# Exploring a nanobody interface with a DUF952 domain-containing protein

Our target is a DUF952 domain-containing protein: MIFHITRMEEWEKATQEGMYTSQHLEKEGFIHCADPHQIIKVANSLFQNQTGLAILAIDPTQVSAEIKYEDLYNVGEDFPHIYGPLNIEAVICVSTFGPENDGTFRLPTRMKELLRD

Our starting nanobody, numbered sequentially along its chain, is: QVQLQESGGGLVQAGGSLTLSCAVSGLTYYLGAMGWFRQAPGKEREFVAAITIAHDRTYYTDSVKGRFTISRDNAKNTVFLQMNSLKPEDTAVYYCAAKKAEPPGDYDDEDAYDYWGQGTQVTVSS

Predicted starting complex, target first:
């Protein structure tokens, strides 16, 4: 299971259109994702204090586009990147994703429960 | 703390060349792009060039296209600006800047850049 953070309105648009393409795909040619142990570090580094976010839990075996593990940003670890539009069927859980009072993030309980299995 | 340090500025005659470099240190973030901006005396700071970290896509303002080349070290958060065929109009303080990976885009917009260097002077004499 891999995760992606986006704006809630971008996810809502995707559900209406049948596919998630986002600004990331348009601007950079891929959708940046993270493994479970990476996602909160990503959130705190890139999204601190931001509201209006959603977190997507994605089954990588159901993603139609190619997934590559790469260290594109030179942080010392490989991250999953989806090189194409994300088919909605691959998204198995969506949650609102808001910062705690200190501006940092915690993984939603629904997502933690999915990882226990 | 992210810190940017420019080097390579100086005095050069028109038609000459300079290479600027910028090293990023203290980084624990995902940077999405690095860029160069410049500010001539009495003018607003303007975009010069940018390069994306993920796939090395490059962007240039029209006045430097074909003369300047932005590049970076394959394994490092270090960016270079090769400036050829320099003109007196290129005289400015050159600033290195770095942009977080989120949101993507706006690589020519100084307001989109999160971290800035102190600047290095480039002076082109006629």
């Amino acid at each position: 299971m891999i995760f992606h953070i986006t704006r809630m309105e971008e996810w809502e648009k995707a559900t209406q259109e049948g596919m998630y393409t986002s600004q990331h795909l348009e601007k950079e040619g891929f959708i940046h994702c993270a493994d479970p142990h990476q996602i909160i570090k990503v959130a705190n580094s890139l999204f601190q204090n931001q509201t209006g976010l959603a977190i997507l839990a994605i089954d990588p075996t159901q993603v139609s586009a190619e997934i590559k593990y790469e260290d594109l940003y030179n942080v010392g670890e490989d991250f999953p990147h989806i090189y194409g539009p994300l088919n909605i069927e691959a998204v198995i859980c969506v949650s609102t994703f808001g910062p705690e009072n200190d501006g940092t993030f915690r993984l939603p309980t629904r997502m933690k429960e999915l990882l226990r299995d | 703390q992210v810190q940017l340090q420019e080097s390579g500025g100086g005095l050069v005659q028109a038609g000459g060349s300079l290479t600027l470099s910028c090293a990023v240190s203290g980084l624990t973030y995902y940077l999405g792009a690095m860029g160069w901006f410049r500010q001539a005396p009495g003018k607003e700071r303007e975009f010069v060039a940018a390069i994306t970290i993920a796939h090395d896509r490059t962007y240039y303002t029209d006045s430097v296209k074909g003369r300047f080349t932005i590049s970076r070290d394959n394994a490092k958060n270090t960016v270079f600006l090769q400036m050829n065929s320099l003109k007196p109009e290129d005289t400015a303080v050159y600033y290195c800047a770095a942009k977080k990976a989120e949101p993507p885009g706006d690589y020519d917009d100084e307001d989109a850049y999160d971290y800035w260097g102190q600047g290095t002077q480039v002076t082109v004499s006629s």

All structures and effects on binding here come from computer prediction, not laboratory measurement.

## Trial 1: Y29L/L31T

We begin in the binder's CDR1 loop with Y29L/L31T. Y29 only grazes target V75, and L31 is just within reach of target Y73. The Y29L/L31T change is predicted to hurt binding. The variant finds no reliable placement on the target, and we cannot separate the effects of the two replacements. The starting design remains the current lead.

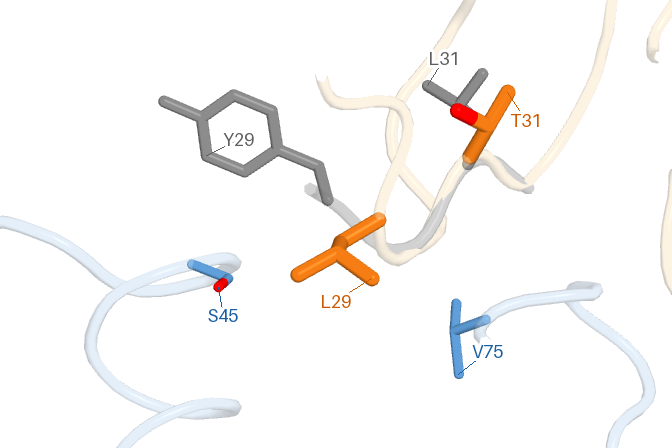
Y29L/L31T near target S45 and V75, with old side chains gray, new ones orange and target residues blue. Here and below, any dashes link polar atoms that lie close in one sampled model; the description keeps to bonds found in a majority of the models.

## Trial 2: L31Q

L31Q puts a polar amide in place of the binder leucine that brushes target Y73. Computed for L31Q: weaker binding to the target. Again the binding geometry is uncertain. So faint a contact hardly explains the loss; perhaps the leucine helps shape its own loop.

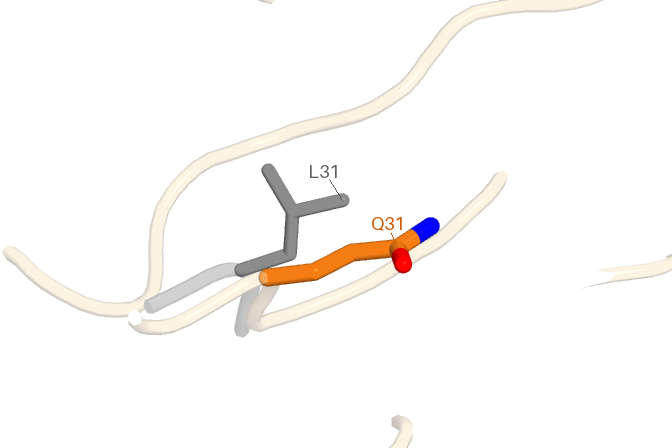
L31Q, with no target residue close enough to draw.

## Trial 3: R57F/E102P

In CDR2, binder R57 hydrogen-bonds to the backbone of target K27. In CDR3, E102 hydrogen-bonds to target H24 and lies against L46 and F47. Let's talk about R57F/E102P. It is predicted to hurt binding badly, leaving no dependable pose. Neither new side chain can hydrogen-bond as the old one did, and proline restricts the backbone, so either replacement could be responsible.

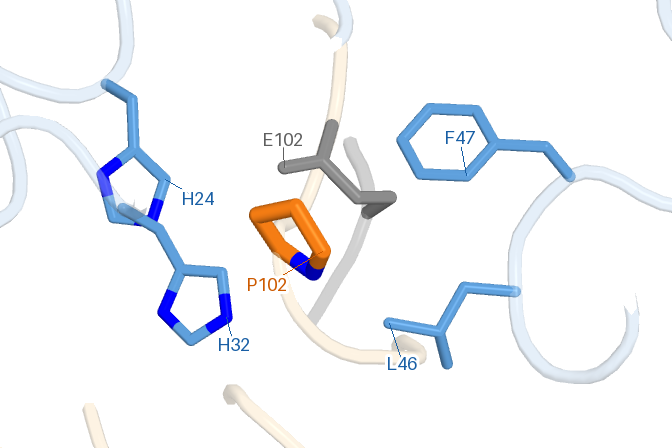
E102P with target H24, H32, L46 and F47.

## Trial 4: P104R

P104R puts a long, charged side chain in CDR3, where proline rests on target Q23, H24 and K27. The P104R change is predicted to be roughly neutral for binding, so the current lead stays.

The arginine finds no lasting partner, and binder E102 loses its bond to target H24. However, binder T52 now meets target E28, Y59 hydrogen-bonds to the target K27 backbone, and D106 forms a salt bridge with that lysine. These gains may offset the losses.

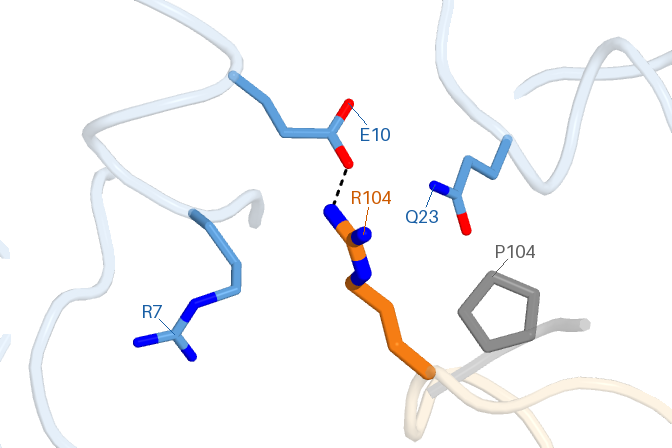
P104R near target R7, E10 and Q23, with the old binder laid onto the new pose.

## Trial 5: I53R

I53R replaces a CDR2 isoleucine that leans on target Y73. Computed for I53R: essentially unaltered binding to the target. Arginine keeps that packing and adds a hydrogen bond to the Y73 backbone. The cost of restraining a flexible, charged side chain may cancel the benefit, and we keep isoleucine.

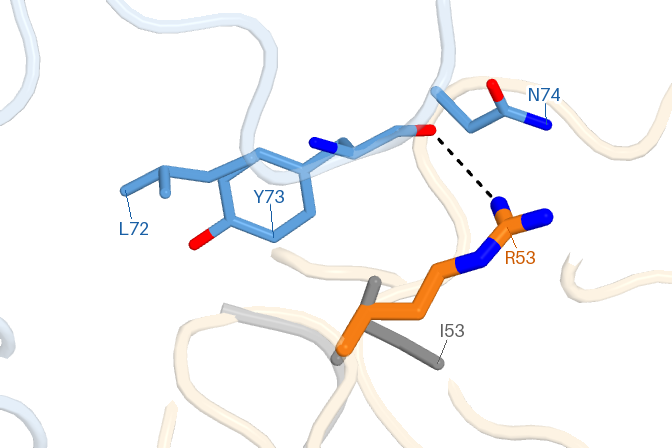
I53R with target L72, Y73 and N74.

## Trial 6: L31R

Back in CDR1, binder L31 makes only glancing contact with target Y73. Let's talk about L31R. It is expected to weaken binding greatly, and no convincing complex emerges. Together with the glutamine result, this suggests that the position prefers a nonpolar side chain.

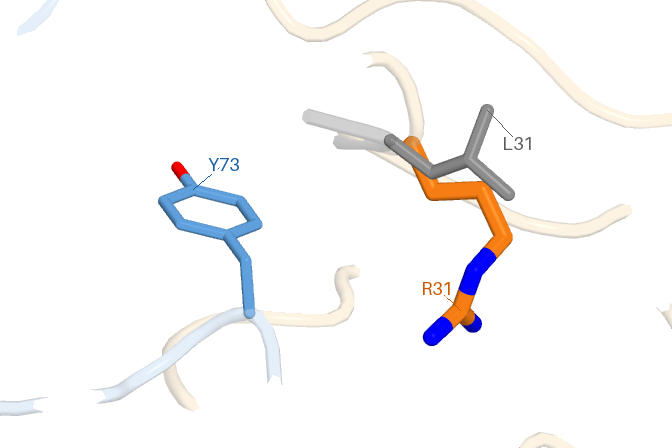
L31R with target Y73.

## Trial 7: Y29A

Y29A trims the binder tyrosine that skims target V75 down to a methyl group. The Y29A change is predicted to help binding, and it gives us a new current lead.

Alanine sits against V75, and neighboring binder Y30 gains a backbone-to-backbone hydrogen bond with target Y73. Removing the bulky ring probably lets CDR1 settle closer.

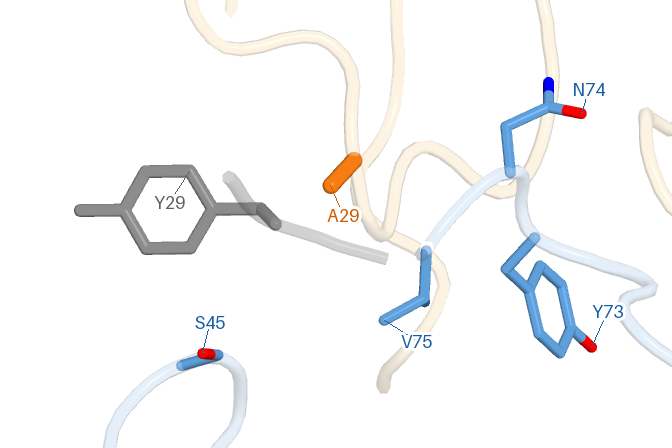
Y29A with target S45, Y73, N74 and V75.

## Trial 8: L31I/E102L

Building on A29, we try L31I/E102L. Binder L31 brushes target Y73, while E102 bonds to target H24 and touches L46 and F47. Computed for L31I/E102L: tighter binding to the target. Both replacements enter the current lead.

I31 remains peripheral, and L102 keeps the L46 and F47 contacts without the hydrogen bond. Binder Y30 gains packing with target Y73 but leaves V42, binder A101 leaves target L46, and a hydrogen bond between binder N74 and target N74 disappears. Leucine plausibly suits its oily neighbors better than glutamate does, though neither replacement is tested alone.

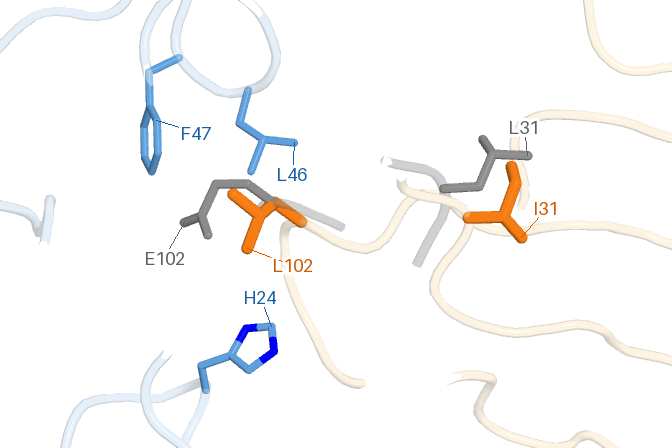
L31I/E102L with target H24, L46 and F47.

## Trial 9: Y30E/A54I

Binder Y30 now lies against target S45, L46, Y73 and V75, while A54 in CDR2 nestles against target F30, L72 and Y73. Let's talk about Y30E/A54I. It is predicted to hurt binding severely, with no trustworthy pose. Glutamate may put a charge among nonpolar groups, isoleucine may crowd a snug site, or both.

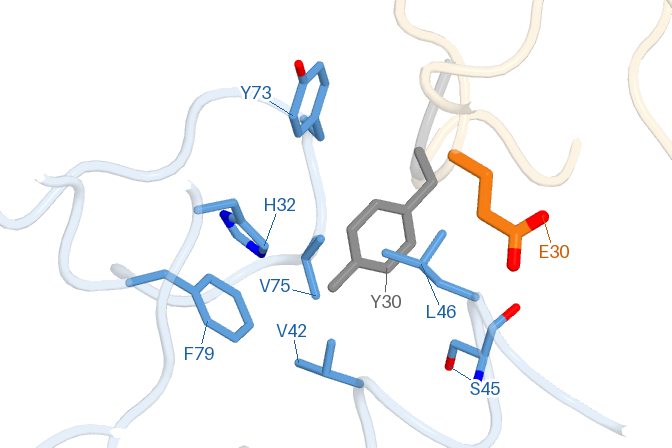
Y30E, laid onto the earlier design's pose, with target H32, V42, S45, L46, Y73, V75 and F79.

## Trial 10: I31T

I31T keeps the branched shape of the binder residue grazing target Y73, but shortens it and adds a hydroxyl. The I31T change is predicted to hurt binding greatly, and the placement becomes unreliable. Like glutamine and arginine, threonine suggests that polarity is unwelcome here, perhaps because it unsettles CDR1.

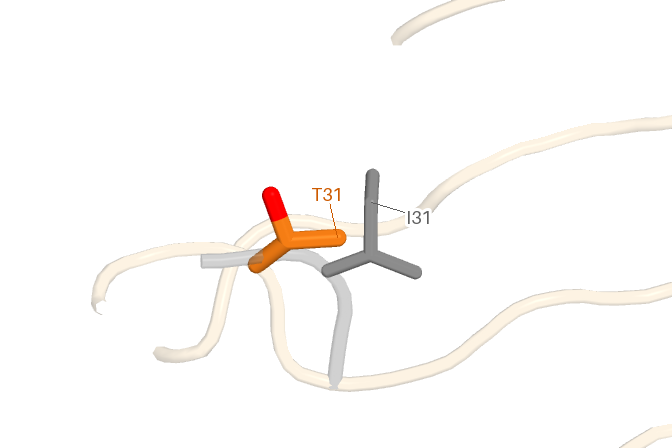
I31T, with no target residue near enough to show.

## Trial 11: Y107N

Y107N shortens the CDR3 residue that hydrogen-bonds to target E28. Computed for Y107N: much weaker binding to the target. The asparagine holds no consistent contact with the target. Its amide can donate a hydrogen bond, but it probably lacks the reach of tyrosine.

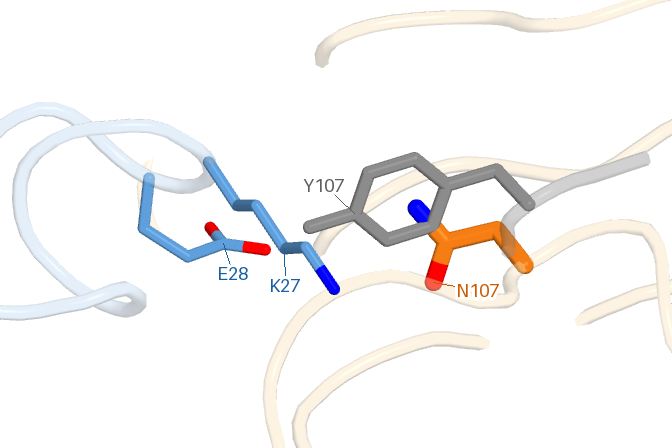
Y107N with target K27 and E28.

## Trial 12: Y30G/P104G

Binder Y30 covers target S45, L46, Y73 and V75, and P104 rests on target Q23, H24 and K27. Let's talk about Y30G/P104G. It is expected to weaken binding sharply, and no clear pose survives. Glycines remove packing surface and probably loosen both loops, although we cannot divide the effect between them.

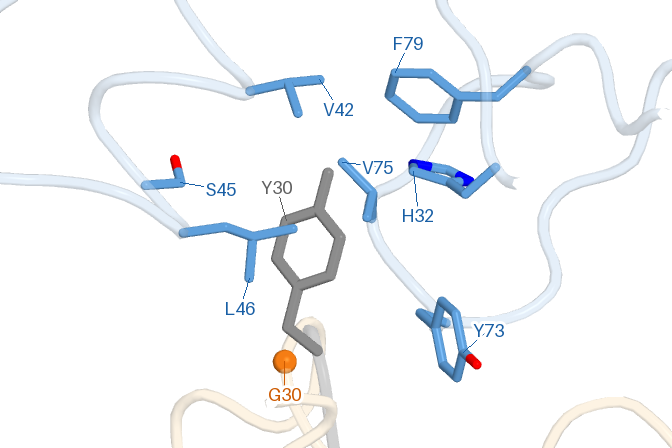
Y30G, laid onto the earlier design's pose, with target H32, V42, S45, L46, Y73, V75 and F79.

## Trial 13: Y30F

Y30F removes only the hydroxyl from the binder ring that contacts target S45, L46, Y73 and V75. The Y30F change is predicted to hurt binding substantially, leaving the pose unresolved. The contacts don't explain this, since the tyrosine's observed role in the model is packing and a backbone bond. The hydroxyl's extra bulk or polarity may matter.

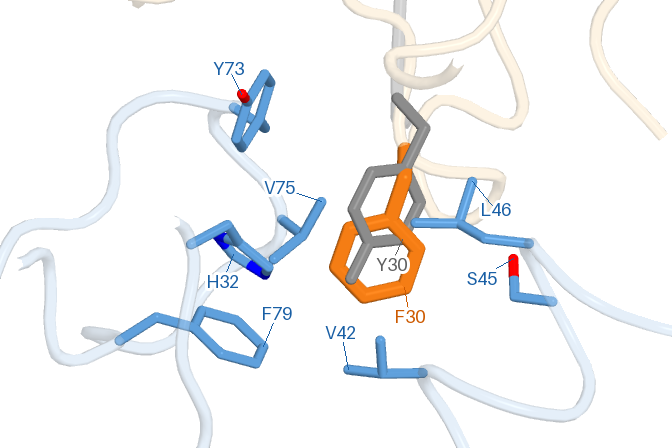
Y30F with target H32, V42, S45, L46, Y73, V75 and F79.

## Trial 14: Y30M/R57Y

Y30M/R57Y replaces that same binder tyrosine along with R57, which bonds to the target K27 backbone and lies against E28. Computed for Y30M/R57Y: far weaker binding to the target. No credible pose remains. Methionine lacks a broad ring, and tyrosine may not reproduce arginine's bond, but the pair does not tell us which matters.

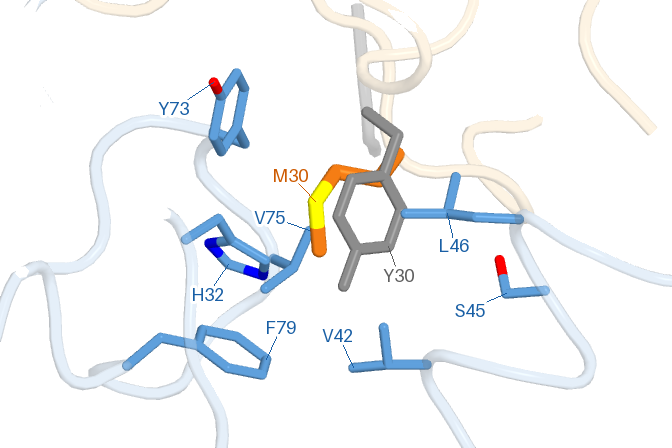
Y30M with target H32, V42, S45, L46, Y73, V75 and F79.

## Trial 15: L102E/P104F

In CDR3, binder L102 touches target L46 and F47, and P104 touches target Q23, H24 and K27. Let's talk about L102E/P104F. It is predicted to hurt binding, so the current lead holds.

E102 keeps only F47, while F104 moves to target T6, R7, F47 and L53. Binder A101 and P103 pick up target L46 and H24 respectively, and Y59 bonds to the target K27 backbone, but binder Y30 loses its packing with target Y73. The rearrangement seems to cost more than it gains, and either replacement could contribute.

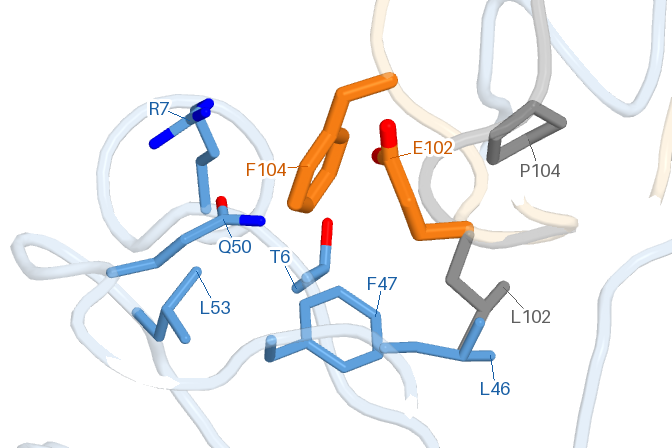
L102E/P104F near target T6, R7, L46, F47, Q50 and L53, with the old binder laid onto the new pose.

## Trial 16: Y30W

Y30W puts a larger ring system where binder tyrosine meets target S45, L46, Y73 and V75. The Y30W change is predicted to help binding, and it joins the current lead.

Tryptophan gives up S45 but adds target H32, V42 and F79, keeping the other contacts and the backbone bond with Y73. It probably fills this largely hydrophobic site more completely. Like tyrosine, it is also larger than phenylalanine and carries a polar group.

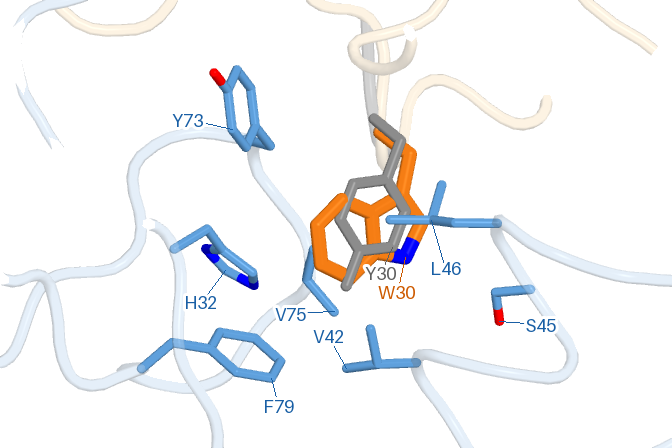
Y30W with target H32, V42, S45, L46, Y73, V75 and F79.

## Trial 17: G105D

G105D adds an acidic side chain in CDR3, where glycine just reaches target K27. Computed for G105D: much weaker binding to the target, so glycine stays.

D105 hydrogen-bonds with target Q23, H24 and K27 and packs against the first two. Binder Y59 and Y107 also engage target K27, and D106 bonds to target Q23. But binder P104 loses its whole footing on those residues. Aspartate probably reshapes the loop, at a price the new bonds cannot repay.

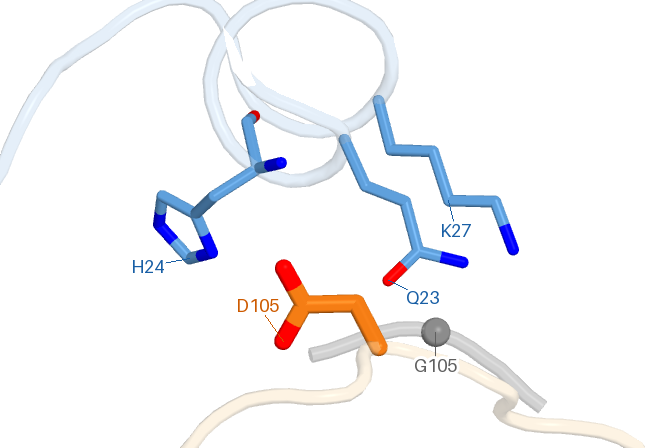
G105D with target Q23, H24 and K27.

## Trial 18: G32E

Binder G32, in CDR1, lightly touches target E28 and Y73. Let's talk about G32E. It is predicted to hurt binding heavily, and we keep glycine.

The glutamate bonds to target H24 and rests on Y73, while binder Y59 and Y107 gain contacts with target K27. Meanwhile, binder A54 leaves target Y73, H55 loses its hydrogen bond to target Y83, and P104 leaves target H24. The added side chain likely pushes neighboring loops out of position.

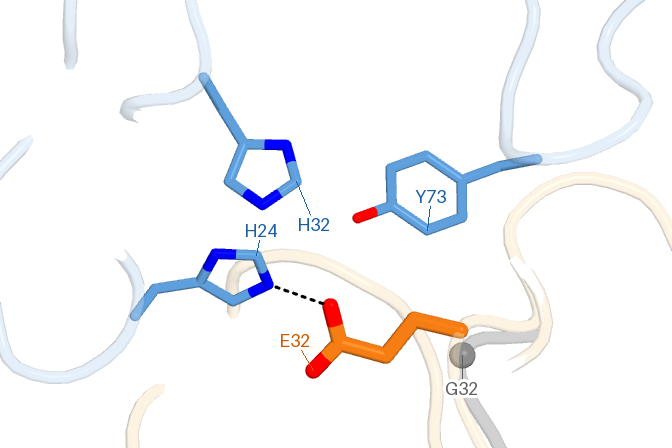
G32E with target H24, H32 and Y73.

## The resulting design

The best design carries Y29A/Y30W/L31I/E102L. It is predicted to bind far better than the start, with moderate confidence in its modelled interface.

Its sequence is: QVQLQESGGGLVQAGGSLTLSCAVSGLTAWIGAMGWFRQAPGKEREFVAAITIAHDRTYYTDSVKGRFTISRDNAKNTVFLQMNSLKPEDTAVYYCAAKKALPPGDYDDEDAYDYWGQGTQVTVSS

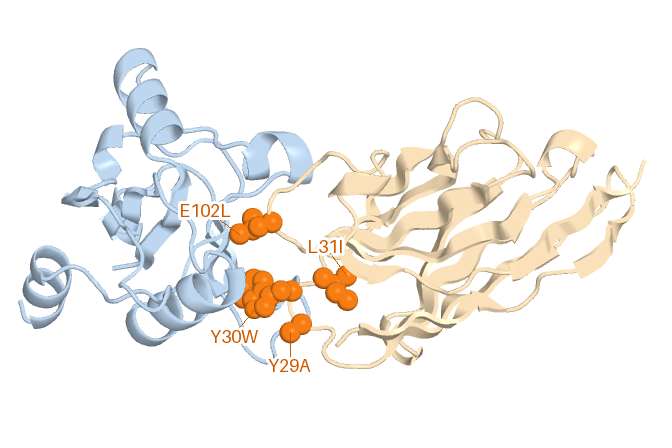
The whole final complex, with the target pale blue, the binder pale orange and side chains that differ from the start as orange spheres.

## What this target wants from a binder

In CDR1, the predictions favor tryptophan at binder position 30, filling the site around target H32, V42, L46, Y73, V75 and F79. Beside it, they favor a small residue at 29, a branched nonpolar one at 31 and glycine at 32.

In CDR2, the modelled interface places binder A54 and H55 against target F30, with H55 bonding to target Y83 and R57 to the target K27 backbone, though none is tested alone. In CDR3, the predictions favor tyrosine at 107 to reach target E28 and, more tentatively, leucine at 102 against target L46 and F47. Binder P104 covers target Q23, H24 and K27, but arginine is tolerated there, as it is at 53.

The predictions argue against smaller side chains at binder positions 30 and 107, polar ones at 31, and acidic ones at 32 and 105. Overall, they favor close packing over extra hydrogen bonds that disturb existing contacts.